A leucine lies midway along a helix on the target, with a valine and a histidine each about a turn away. The target is UDP-4-amino-4,6-dideoxy-N-acetyl-beta-L-altrosamine N-acetyltransferase from Cytobacillus firmus, possibly one domain of it, and the binder is an 89-residue minibinder. Every structure and binding effect described here is computed, and none has been measured.

Target sequence: MEHSLRPLEKNDLIKVLEWRNDLRIRQNMFNERKISLVEHLEWYHNTCQDSSIRNLIYTVDQIATGFISFSKMDQKNGTCFWGFYVGNETAPKGIGYIMGYLGIDYAINQLKMRKINGEVLSNNIQSIKFHERLGFVREGLFSEHYLKNGNYQDVIRFALFQDQWNLLKDKIKEEINRNGFNFC

Starting binder: QKLTPAAQKMLDAYRKLDPDERKVFLRRLFRGFVNNDDDDDFSDFRKGLRQFLDAIAEEFAASGGLEDLLEILLGDDDDDDDARRRRRR

In silico complex, binder last:
């Protein structure tokens, strides 16, 4: 199977909106609210004009499978935030690690970031494990930082540095492939 | 659902237009909506414009036309409209 990243395009927008509004995906996001088409198109327009944002589609054999966004890209400090999801319900389990691997490598080698930040609600155990397996480390805890469904939840700040990635990426790729993927 | 007076006026104007005029109307209103750099995000006009566009999007969704709407709202302007080409023929 061929795995790659490409820029988000106009023709992806309806599919991405469907993914974003699917309960499976939005229940794990900070903001669970459904997004209208008009809001989604406004977002696309604004991100196309904002050089601090980069939106990508993850493809498997040219089939759109997931979404990755880099935001708050700061060229002076070499920092950004990332967010992502696997949209295709029929995708093989664990394929998100391939997407994550490609996204990290893209941010470091093409966007020239030295530090990638992620934020995860403390009850999202799956995302916590996902970040840790990709080599992120916990850098902060923001107690009762985000109001969701009537409850204040903790936010975990993860970080991954370029130097750490360069040391770990071959091992991480081996672990992904040990689970039955032929990811080159 | 009851639209605001501004949204209802936009819908009434839209309904009077032929299909080609509707495309131009929607594209111009959407471009005005996203290119508005005023600080007044709560104006009655902007609320009405959002409500109008949402109602149109729901209509296109119900008829299976969301991809057509996406092309109308995000497509590039042609210097020569297809309608103009047909009239010249």

That leucine is the target's L41. It shares its helix with L37, V38, E39, E42, Y44 and H45, just after the loop residue S36, while another helical stretch supplies K10, N11, L13 and I14. The binder faces this site with its helices 2, 3 and 4. Every swap is in the binder, and each mutant is made from and compared with the running best, initially the starting design.

What does L66F, in helix 4, do to the starting design?

Prediction: It is expected to hurt. The binder's L66 only grazes the target's I14 and L37, whereas phenylalanine rests against both. The added contact brings no benefit, perhaps because a rigid aromatic ring fits this space awkwardly.

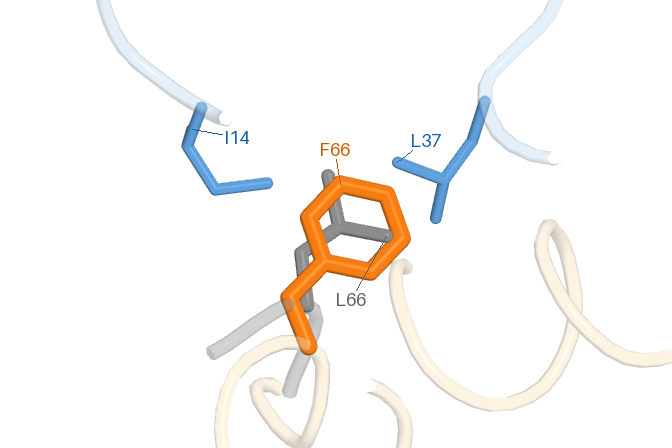
L66F beside the target's I14 and L37, with the old side chain gray, the new one orange and target residues blue. Dashes in these pictures mark polar contacts in a single prediction; the text goes by what most predictions agree on, which may be fewer bonds.

What if L66F is combined with A57V in helix 3?

Prediction: This mutant scores far below the starting design. Valine meets the target's L37 as alanine did, and F66 again lies against I14 and L37. Elsewhere, the binder's D54 loses its hydrogen bond to the target's S36, and its L73 loses touch with L41. The drop exceeds that for L66F alone, suggesting that valine adds crowding near L37, at least alongside F66.

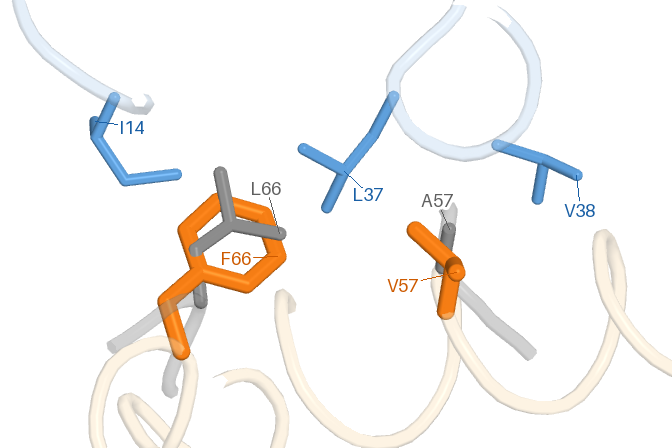
L66F and A57V with the target's I14, L37 and V38.

How does K23I, in helix 2, compare?

Prediction: Binding is expected to stay about the same. Neither lysine nor isoleucine keeps up any contact with the target, so the added hydrophobic surface has no partner there. The swap is not kept.

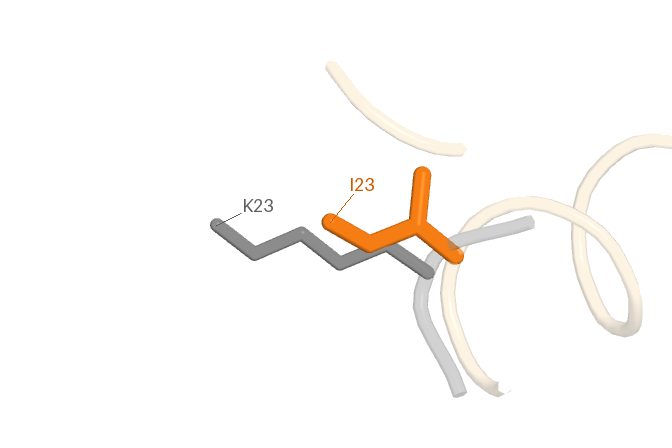
K23I, with no target residue near enough to draw.

What comes of F30M in helix 2 together with L70I in helix 4?

Prediction: The pair scores about level with the running best. Methionine keeps the phenylalanine's contact with the target's L41 and also reaches V38. At binder position 70, leucine lies against the target's L13 and I14, while isoleucine meets I14, L37 and L41. Both positions stay hydrophobic, which may explain the tolerance, though opposing effects could also cancel. Neither swap is kept.

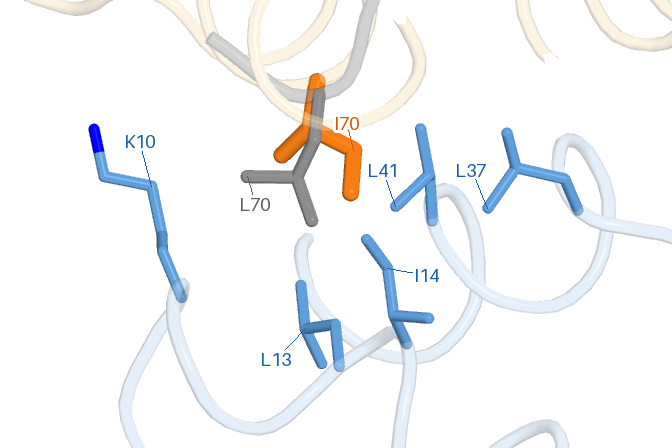
L70I among the target's K10, L13, I14, L37 and L41.

Does D79E, in helix 5, make a difference?

Prediction: Little change is expected. The side chain grows by one carbon and keeps its negative charge, but neither version has a lasting contact with the target. The starting design remains the running best.

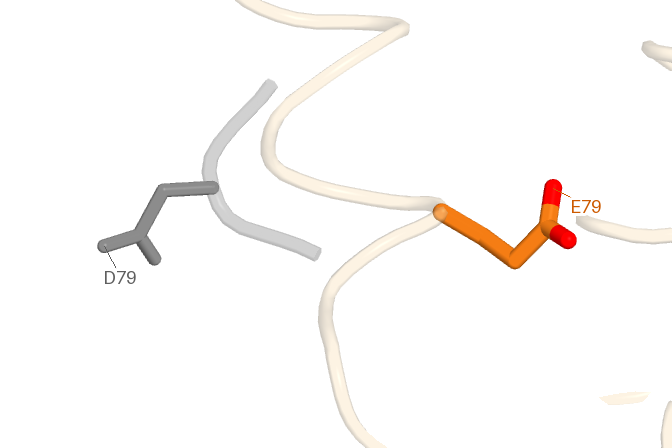
D79E, with the old binder laid onto the new pose and no target residue close enough to show.

What happens with R50Y in helix 3 and L70V in helix 4?

Prediction: Together they are predicted to strengthen binding. Tyrosine gives up the arginine's salt bridge to the target's E39, but lies against V38 and E39 and hydrogen-bonds to E42. Valine keeps the leucine's contact with the target's I14 and trades L13 for L41. The binder's L66 also settles against I14, while its D54 loses the hydrogen bond to S36 and its close contact with V38.

Tyrosine plausibly suits a spot where hydrophobic and acidic residues adjoin, and the shorter valine may let helix 4 sit more snugly. The credit cannot be divided between them. Both swaps are carried into the new running best.

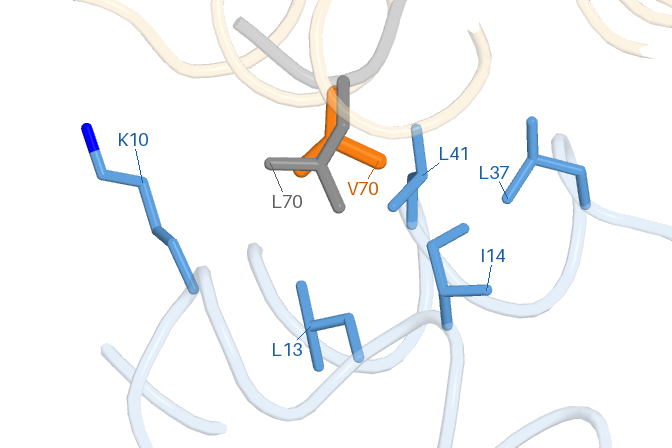
L70V with the target's K10, L13, I14, L37 and L41.

How does the binder respond to L53R in helix 3 and E67K in helix 4?

Prediction: The two are expected to hurt badly. Beforehand, the binder's L53 rests on the target's V38 and its E67 just brushes I14. The mutant cannot be placed reliably on the target, so its contacts are unknown. A charged arginine against hydrophobic V38 is a plausible cause, but the charge reversal at position 67 may contribute.

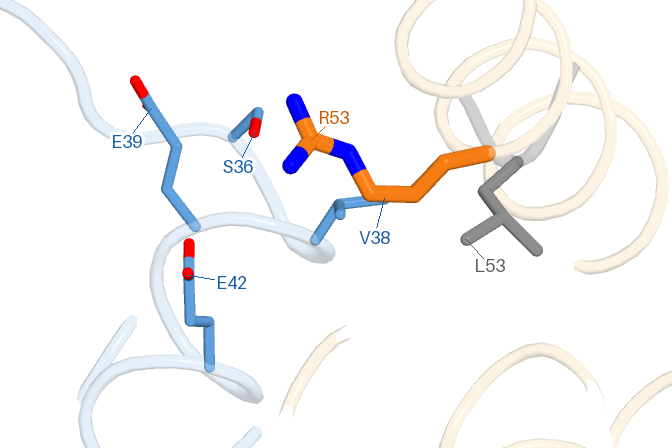
L53R laid onto the earlier design's pose, near the target's S36, V38, E39 and E42.

What is the effect of F30D in helix 2 with L74N in helix 4?

Prediction: Binding is predicted to weaken sharply. The binder's F30 and L74 both cover the target's L41, and L74 also meets K10 and Y44. The mutant sits differently on the target, with aspartate only skimming S36, L37 and V38, and asparagine skimming V38. Replacing both hydrophobic side chains with small polar ones probably removes what seats the binder on L41, though their separate shares are unknown.

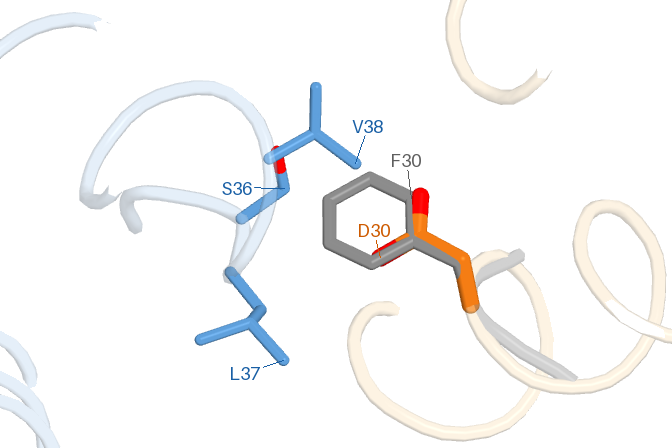
F30D near the target's S36, L37 and V38, with the old binder laid onto the new pose.

Where does E67Q, in helix 4, leave the design?

Prediction: It scores about even with the running best. Glutamate only brushes the target's I14, while glutamine lies against it and hydrogen-bonds to N11. The bond may add little because water can satisfy the same groups. The swap is not carried forward.

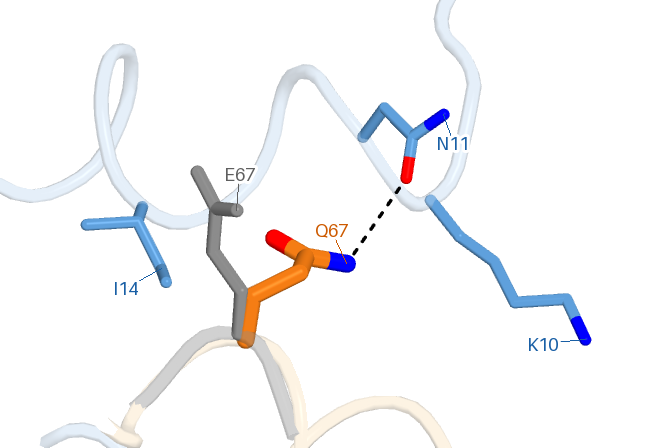
E67Q with the target's K10, N11 and I14.

What does V34T do in helix 2?

Prediction: The swap is predicted to weaken binding. Threonine keeps the valine's contacts with the target's E42 and H45 and adds a hydrogen bond to H45, and the binder's F30 now reaches E42. The two side chains are similar in shape, so the likely cost is partly burying a hydroxyl where a methyl group sat.

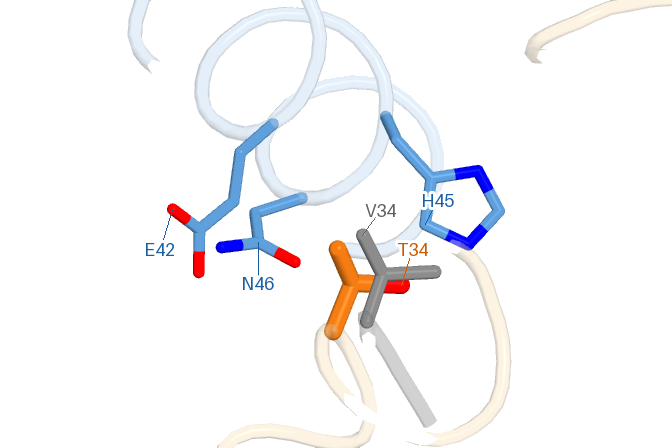
V34T beside the target's E42, H45 and N46.

How do D54F in helix 3 and L66T in helix 4 fare together?

Prediction: No real change is expected. Aspartate only grazes the target's S36 and V38, while phenylalanine leans on S36. Threonine meets the target's I14 as leucine did, and the binder's E67 closes on I14 too. Unless the effects cancel, both positions seem fairly permissive. Neither swap is retained.

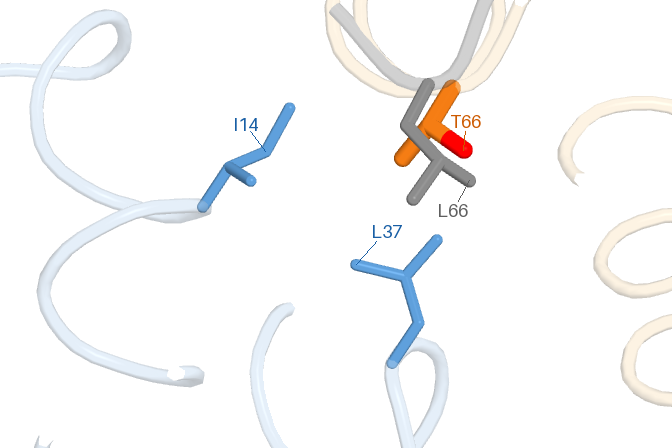
L66T with the target's I14 and L37.

What about V34N, in helix 2?

Prediction: This mutant scores below the running best. Asparagine touches the target's E42 and H45 just as valine does, and the binder's F30 again gains contact with E42. Taken with threonine, this suggests that position 34 prefers a nonpolar group, which can lie against the histidine ring and the carbon stem of the glutamate.

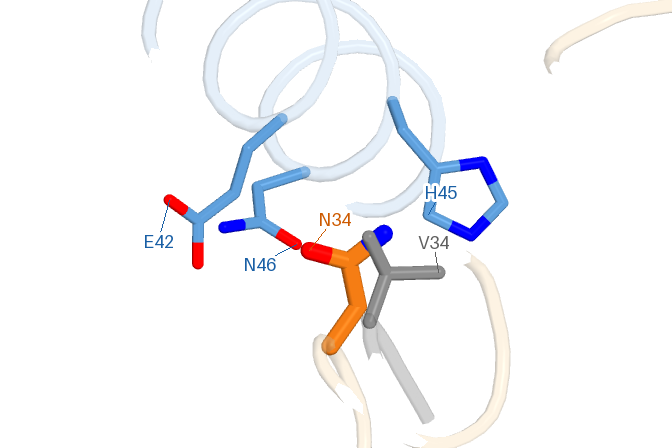
V34N beside the target's E42, H45 and N46.

What follows from F33K, also in helix 2?

Prediction: It is expected to hurt. Phenylalanine lies against the target's E42, and lysine forms a salt bridge with it instead, while the binder's F30 picks up contact with E42. The charge pair apparently does not repay the loss of the ring, perhaps because the binder's R46 already pairs with that glutamate.

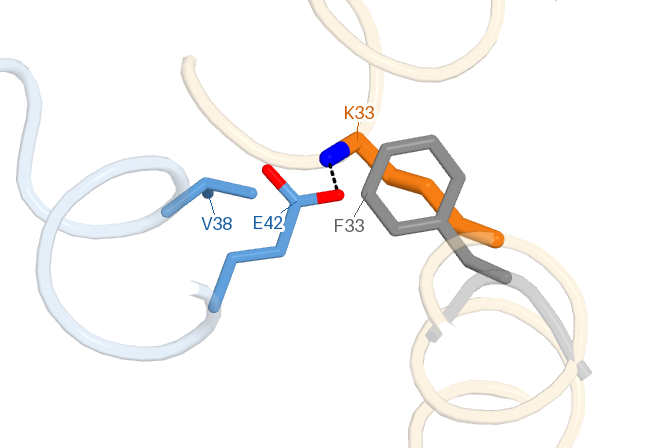
F33K with the target's V38 and E42.

How does L66I, in helix 4, turn out?

Prediction: Binding is predicted to be essentially unchanged. Isoleucine keeps the leucine's contact with the target's I14 and adds L37. Phenylalanine reached the same residues and did worse in the starting design, so position 66 seems to accept moderate side chains without rewarding extra contact. Leucine stays.

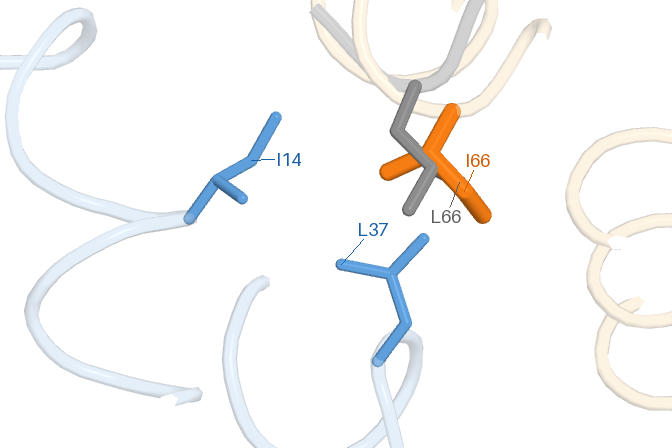
L66I with the target's I14 and L37.

What do L53S and A57F, both in helix 3, do as a pair?

Prediction: They score far below the running best. Serine still touches the target's V38 and phenylalanine still touches L37, so the contacts alone do not explain the drop. Serine may cover V38 poorly, and the ring may be too large for the alanine's space. Both ideas fit the earlier mutants at these positions, but neither position is tested alone.

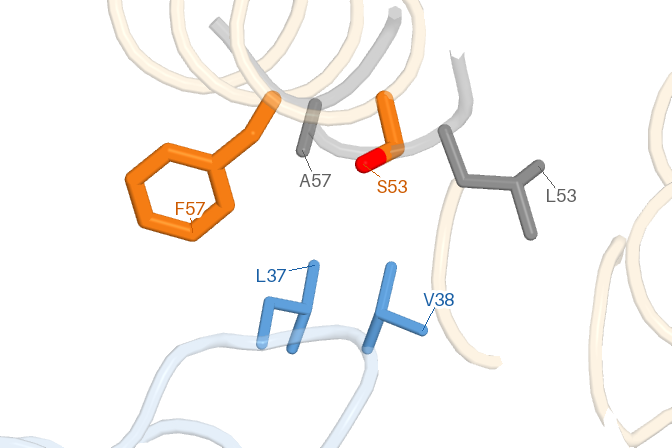
L53S and A57F with the target's L37 and V38.

What is the result of L73M in helix 4?

Prediction: The swap is expected to help. Methionine rests on the target's L41, as leucine did. Elsewhere, the binder's E67 gains contact with the target's I14, and its Y50 loses contact with E39. These shifts offer no clear explanation, but an unbranched, flexible side chain may mold itself better to L41. M73 joins Y50 and V70 in the running best.

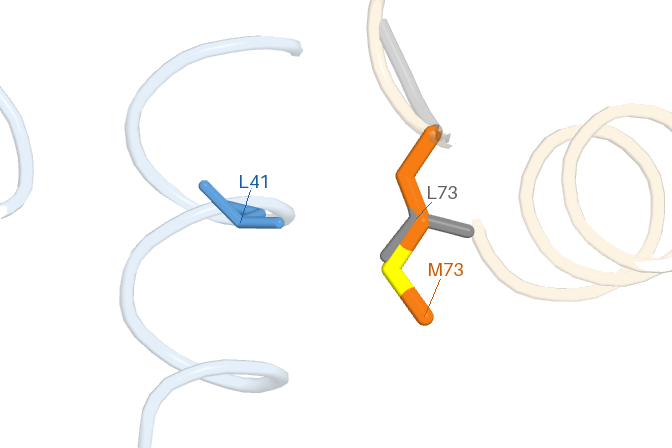
L73M beside the target's L41.

What happens when helix 2 takes both F30L and N35W?

Prediction: A large weakening of binding is predicted. The binder's F30 spans the target's L41 and E42, but leucine holds no lasting contact. Tryptophan lies against the target's E42 and H45, where asparagine only brushed H45. The binder's F33 comes away from V38 and E42, and its V34 from H45, although Y50 gains a hydrogen bond to E42. Helix 2 appears to be unseated, whether by the bulky tryptophan, the shorter leucine or both.

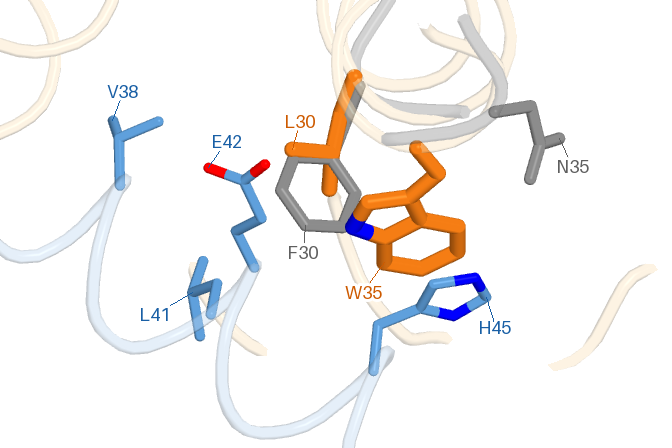
N35W and F30L with the target's V38, L41, E42 and H45.

How does V34A in helix 2 fare with R46I in helix 3?

Prediction: The pair is expected to hurt considerably. Alanine keeps the valine's contact with the target's H45 but no longer reaches E42. Isoleucine cannot replace the arginine's salt bridge to E42 and stays clear of the target. That glutamate thus loses both a nonpolar neighbor and its charge partner, and either loss could matter.

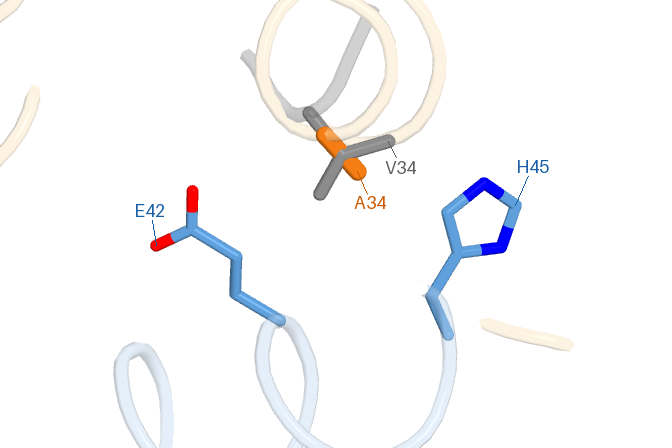
V34A with the target's E42 and H45.

The best design overall carries R50Y, L70V and L73M. It scores far above the starting design, and its interface is predicted with confidence.

Final binder: QKLTPAAQKMLDAYRKLDPDERKVFLRRLFRGFVNNDDDDDFSDFRKGLYQFLDAIAEEFAASGGLEDLVEIMLGDDDDDDDARRRRRR

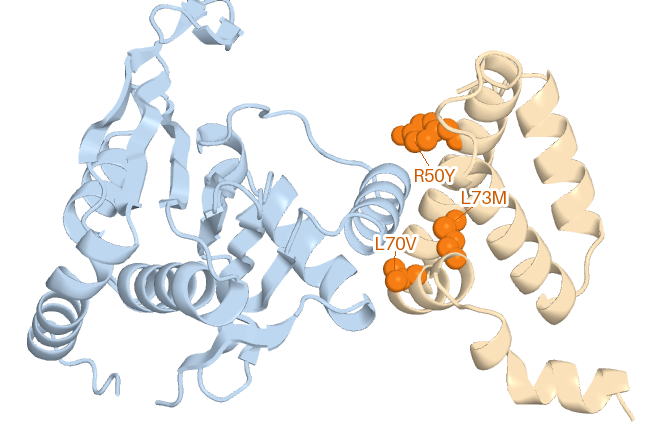
The whole final complex, with the target pale blue, the binder pale orange and side chains that differ from the start as orange spheres.

The predictions favor a hydrophobic center over the target's L41, formed by the binder's F30, V70, M73 and L74. Methionine is preferred to leucine at position 73. Valine at 70, which also meets the target's I14, is favored in combination with tyrosine at 50, which in the final model lies on the target's V38 and hydrogen-bonds to S36.

Around the target's E42 and H45, the predictions favor the binder's aromatic F33 and nonpolar V34, with R46 supplying a salt bridge to E42. On less direct evidence from paired swaps, they favor leucine at 53 over the target's V38 and a small alanine at 57 against L37. The binder's E71 pairs with the target's K10 but is never varied, while positions 54, 66 and 67 allow some variety.

The changes to avoid are polar or charged replacements at binder positions 30, 33, 34, 53 and 74, and added bulk at 57, 66 and possibly 35. On this target, a new hydrogen bond or salt bridge is not predicted to repay the loss of a well-fitted hydrophobic side chain.